Side-chain replacements in a nanobody against a fungal Letm1 RBD domain-containing protein

Target, from Hypocreomycetidae: MVGAHVKGNLRMVFLDGDDRLLRRDGGLAALEPEEVRIACAERGVDVLGKGDGELRQRLGDWLRLTADEDPADRRRRMTVLLTTRVDNWPTTSNFALPEWHL

Starting nanobody: QVQLQESGGGLEQAGDSLRLSCAASGLTISTYTMGWFRQAPGKEREFVAYIRWEIDSTYYTNSVKGRFTISRDNAKNTVYLQMNSLKPEDTAVYYCARNRPDYPAYRLRGYDYWGQGTQVTVSS

The site was mostly helical. It combined hydrophobic target residues (L10, F14, L21, L22, L31, I38, A39) with acidic ones (D18, E32, E34, E35, E42) and basic ones such as K7 and R24. The nanobody's CDR2 lay along target L10, F14 and E42, while CDR3 spanned the region from D18 to A39. Numbering is sequential along each chain and follows no antibody scheme.

All structures and outcomes here were computed, and none was checked by experiment. Each variant was built on and compared with the baseline, the best design up to that point.

A105S, in CDR3, left the ranking about the same. Alanine had hydrogen-bonded to target D18 through its backbone, while serine only grazed D18 and E42. The replacement was not kept.

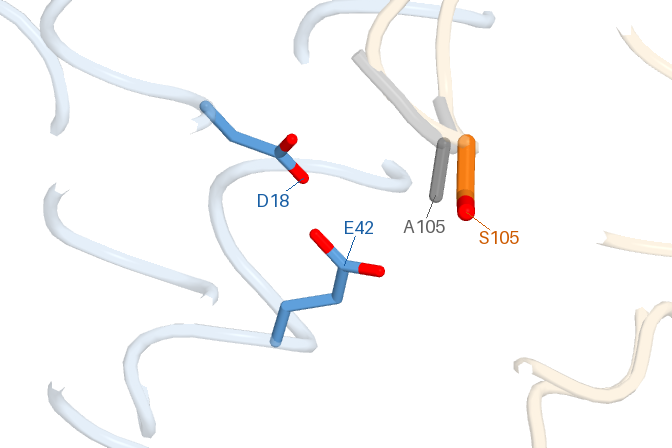
A105S beside target D18 and E42, with the old side chain gray, the new one orange and target residues blue. Dashes in these pictures mark polar contacts in a single prediction; only those that persist from model to model count as bonds in the text.

Y50W+A105D ranked far lower. Y50, in CDR2, had hydrogen-bonded to target E42, but the variant could not be placed reliably. An aspartate near target D18 and E42 may have been repelled, or tryptophan may have been too bulky.

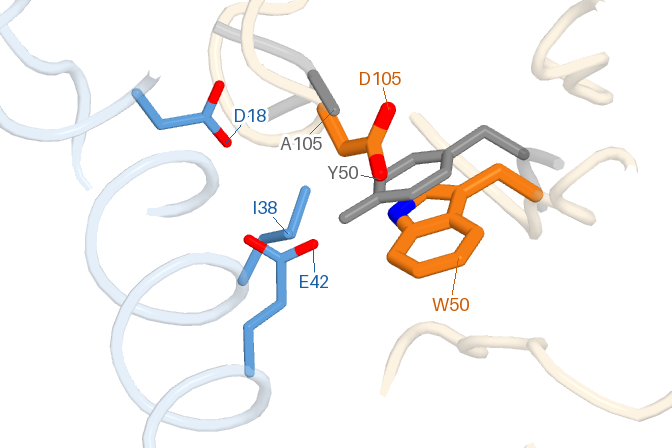
Y50W+A105D with target D18, I38 and E42.

Y103T, in CDR3, gave a predicted gain and became the baseline. Tyrosine had only brushed target L21, and threonine made similarly faint contact with D18 and L21. Elsewhere, binder I55 reached target K7 and binder R109 formed a salt bridge with target E32, so the benefit may have been indirect.

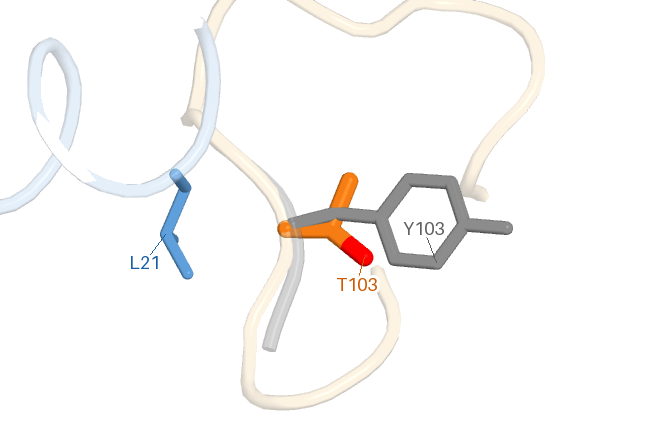
Y103T beside target L21.

Y50K+A105S was predicted to bind more tightly and was carried forward. K50 traded tyrosine's hydrogen bond to target E42, and its contact with I38, for a salt bridge with E42. S105 kept the backbone bond to target D18 and also hydrogen-bonded to E42. Binder R52 lost its bridge to E42 and I55 left target K7, while binder D56 paired with K7 and Y59 bonded to target E34. Serine's earlier neutrality pointed toward lysine as the useful change, but lysine was never tested alone.

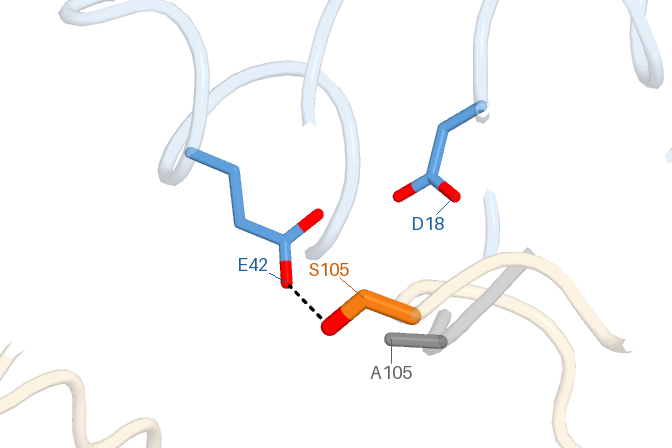
A105S, one of this variant's replacements, with target D18 and E42.

K50Y+S105G brought a predicted loss. The salt bridge to target E42 reverted to a hydrogen bond, and glycine kept only the backbone bond to D18. The bonds from binder D56 and Y59 also disappeared, although CDR3 gained others. This fitted a preference for positive charge facing E42, though glycine's flexibility could also have mattered.

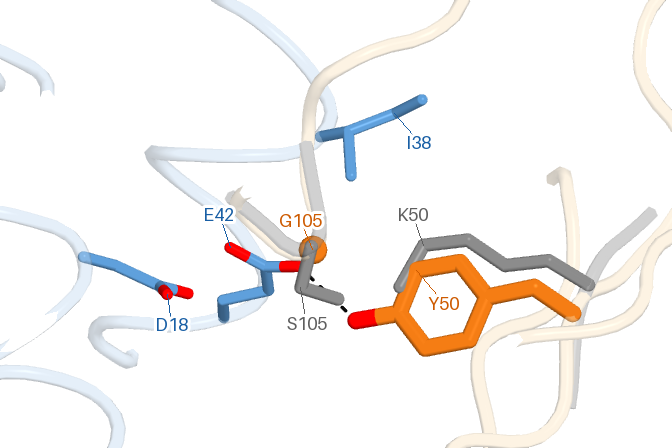
K50Y+S105G with target D18, I38 and E42.

With R52I+R107G, the design ranked far lower and had no dependable pose. In the baseline, R52 of CDR2 had rested against target F14, and R107 of CDR3 had formed a salt bridge with target E35. Removing both positive charges beside an acidic surface was a plausible cause.

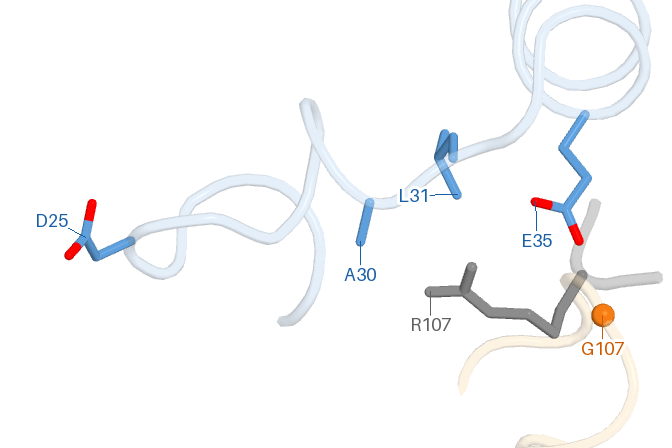
R107G, one of this variant's replacements, with target D25, A30, L31 and E35.

Y59S+R109D was predicted to bind more weakly. Y59, in CDR2, had covered target R37, I38 and A41 and bonded to E34, whereas serine scarcely reached E42. In CDR3, R109's salt bridge with target E32 gave way to an aspartate near the like-charged E35. Lost packing and repulsion could each have contributed.

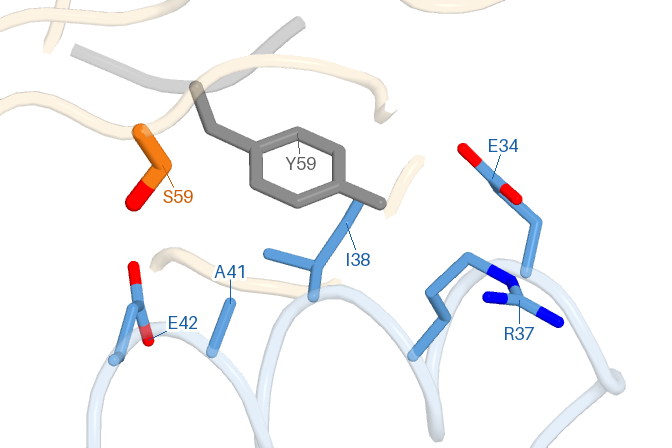
Y59S, one of this variant's replacements, with target E34, R37, I38, A41 and E42.

K50H+Y106D produced a large predicted loss, leaving the binding mode uncertain. Y106, in CDR3, had sat among target L22, L31, I38 and A39, a hydrophobic pocket likely to suit aspartate poorly. Histidine, shorter than lysine and mostly uncharged, was also unlikely to preserve the salt bridge with target E42.

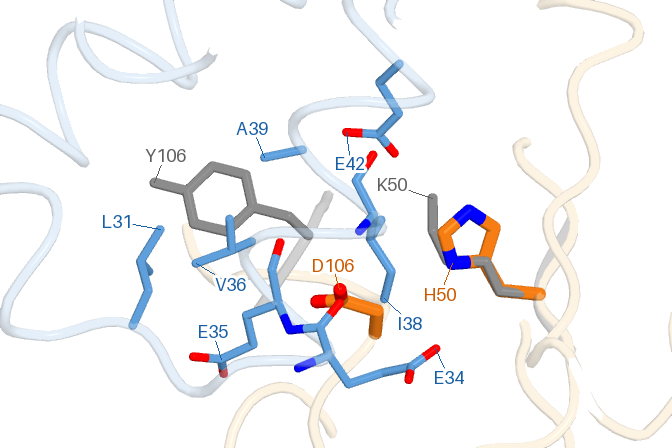
K50H+Y106D laid onto the baseline's pose, with target L31, E34, E35, V36, I38, A39 and E42.

R52N made no appreciable difference to the ranking and was not kept. Arginine had lain against target F14, which asparagine hardly touched. That contact seemed dispensable here, casting more suspicion on R107G in the earlier pair, although isoleucine at 52 might have behaved differently.

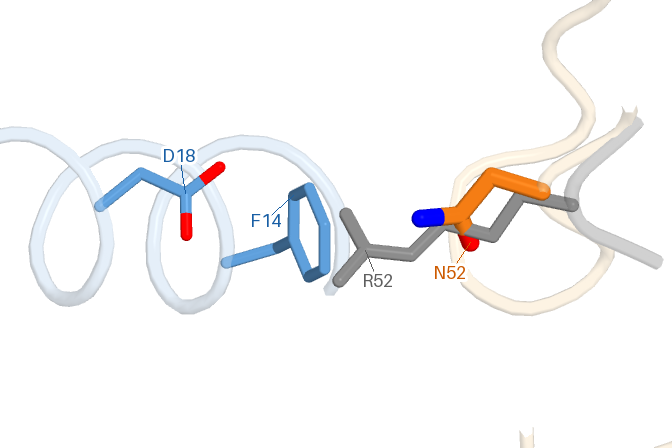
R52N with target F14 and D18.

For E54W+Y59K, the ranking fell far lower and no trustworthy pose emerged. E54, in CDR2, had only skimmed target L10 and F14, so tryptophan added bulk at the rim. Lysine removed Y59's ring from target I38 and A41 and may have put positive charge near R37. Their effects could not be separated.

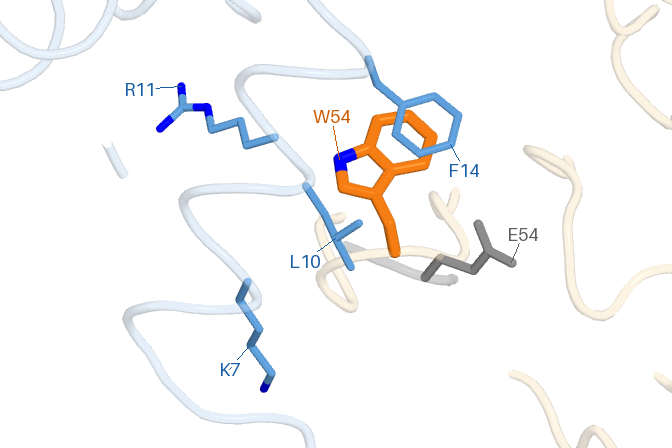
E54W, one of this variant's replacements, with target K7, L10, R11 and F14.

Y106I+R107W was predicted to bind far more weakly. Isoleucine touched the same target pocket residues as tyrosine, but W107 lay against target D25 and gave up the salt bridge to E35. Binder Y59 and S105 also lost their bonds to target E34 and E42. The missing charge was one likely cause, though isoleucine may also have filled the pocket less well than a ring.

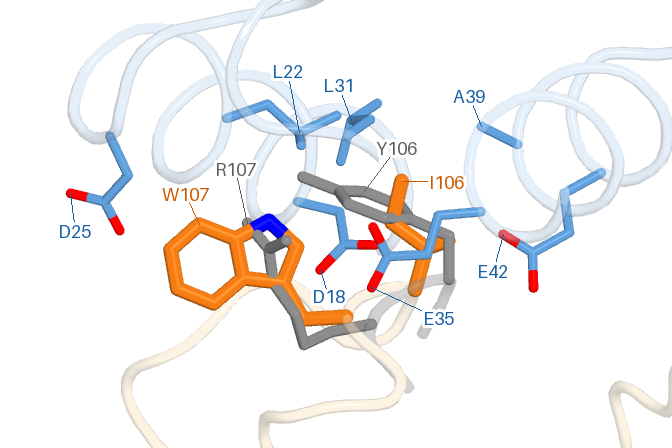
Y106I+R107W with target D18, L22, D25, L31, E35, A39 and E42.

Y106F ranked higher and became the baseline. Phenylalanine kept target L22, L31, I38 and A39 and added D18. Around it, binder P104 reached target L22, the backbone of binder D102 bonded to target R24, and the S105 side chain switched from target E42 to D18, while Y59 lost its bond to E34. Dropping the hydroxyl probably let the ring settle better in a hydrophobic space.

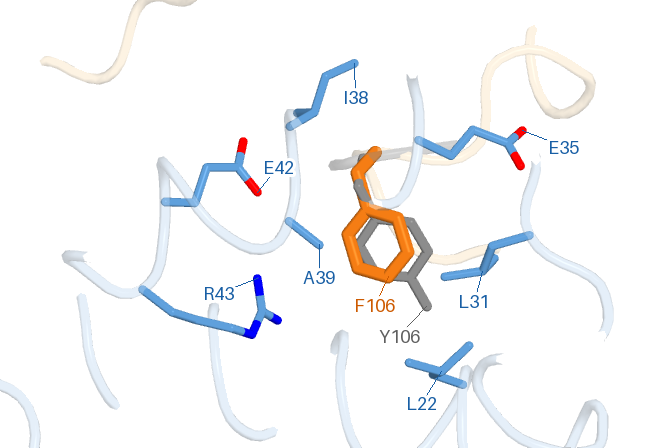
Y106F with target L22, L31, E35, I38, A39, E42 and R43.

I55M, in CDR2, led to a predicted loss. Isoleucine had touched target L10, R11 and F14, but methionine retained only L10, and framework T61 lost its hydrogen bond to target E34. The branched, stiffer side chain apparently fitted this helix face better.

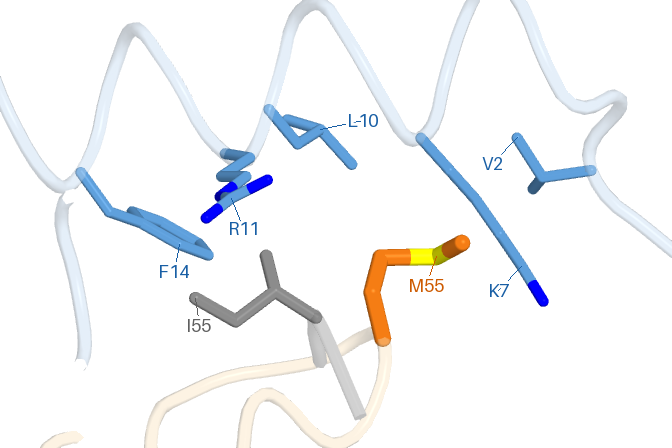
I55M with target V2, K7, L10, R11 and F14.

D102G+F106Y ranked lower. Glycine lost the backbone bond from CDR3 to target R24 and only brushed L21. With tyrosine back, the ring left target D18, binder P104 left target L22, and S105 returned to target E42. Undoing Y106F could have explained the drop by itself, so the cost of glycine remained unclear.

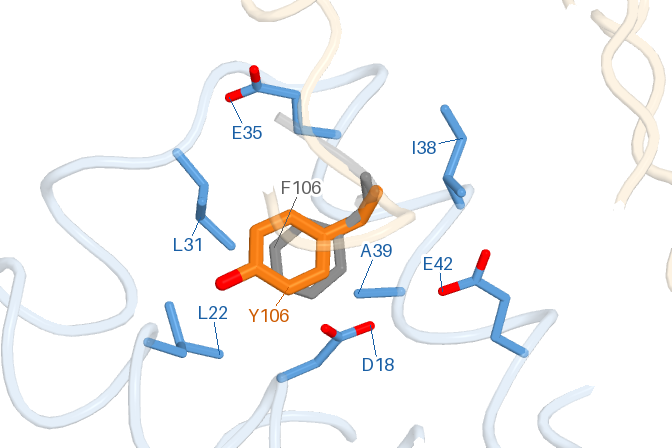
F106Y, one of this variant's replacements, with target D18, L22, L31, E35, I38, A39 and E42.

P104K, in CDR3, caused a large predicted loss. Proline had nestled against target D18, L21 and L22, whereas lysine found no consistent partner and the nanobody adopted a different pose. Proline probably supplied both a compact hydrophobic surface and a constraint on the loop's shape.

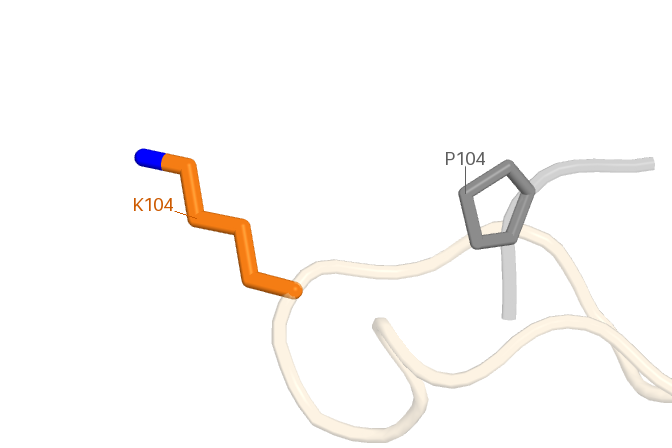
P104K with the baseline binder laid onto the variant's pose, and no target residue close enough to draw.

F106W was predicted to bind more weakly. Tryptophan stayed in the pocket and reached target E35, but lost D18. The neighboring contacts gained with phenylalanine, from binder D102, P104 and S105, disappeared. As with tyrosine, a larger and more polar side chain seemed to seat the loop less well.

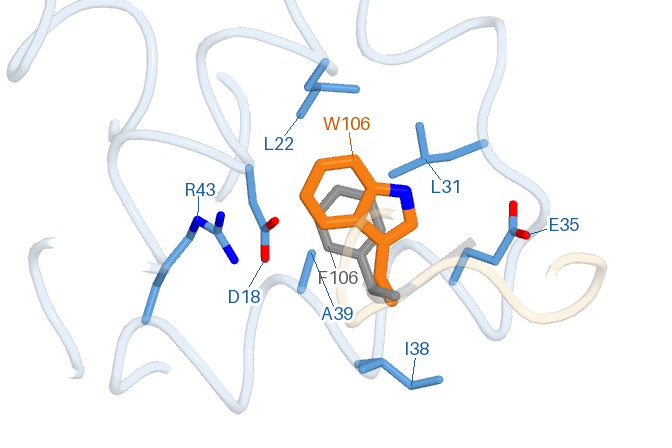
F106W with target D18, L22, L31, E35, I38, A39 and R43.

D56N, in CDR2, ranked level with the baseline and was not kept. The salt bridge to target K7 vanished and asparagine made no lasting contact, suggesting that this peripheral charge pair contributed little.

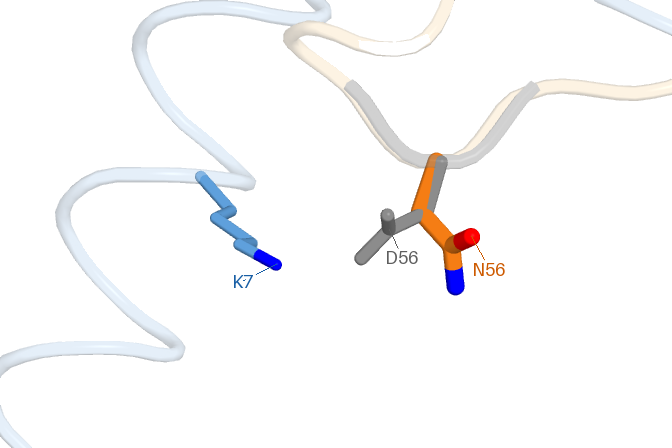
D56N beside target K7.

The best design carried Y50K+Y103T+A105S+Y106F. It ranked far higher than the starting nanobody, and its interface was predicted with confidence.

Final nanobody: QVQLQESGGGLEQAGDSLRLSCAASGLTISTYTMGWFRQAPGKEREFVAKIRWEIDSTYYTNSVKGRFTISRDNAKNTVYLQMNSLKPEDTAVYYCARNRPDTPSFRLRGYDYWGQGTQVTVSS

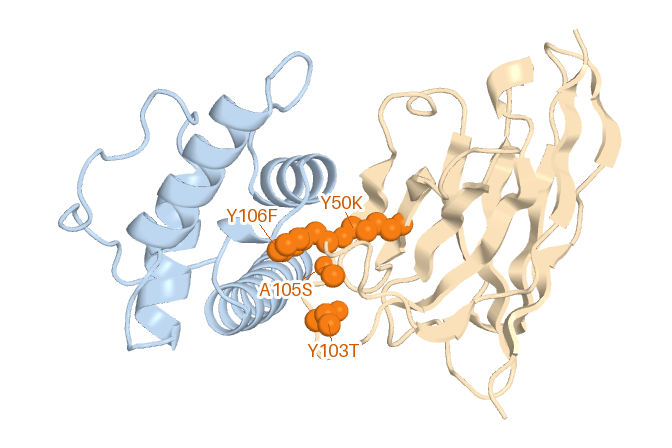
The final complex, with the target pale blue, the binder pale orange and side chains that differ from the start as orange spheres.

Against this target, the predictions favored a hydrophobic CDR3 core flanked by positive charges. Phenylalanine at binder 106 suited the pocket of target L22, L31, I38 and A39 better than tyrosine or tryptophan. Single replacements also supported proline at 104 against target L21 and L22, threonine over tyrosine at 103, and isoleucine at 55 against target L10 and F14.

Evidence from paired replacements was less direct. It favored binder K50, R107 and R109 facing target E42, E35 and E32, tyrosine at 59 over target I38 and A41, and a small, uncharged residue at 105. Binder L108 also lay against target E34, E35 and I38 but was never varied, while positions 52 and 56 each tolerated asparagine. The predictions argued against acidic residues facing the target's carboxylates, charge or extra bulk in the pocket, and giving up the proline in CDR3.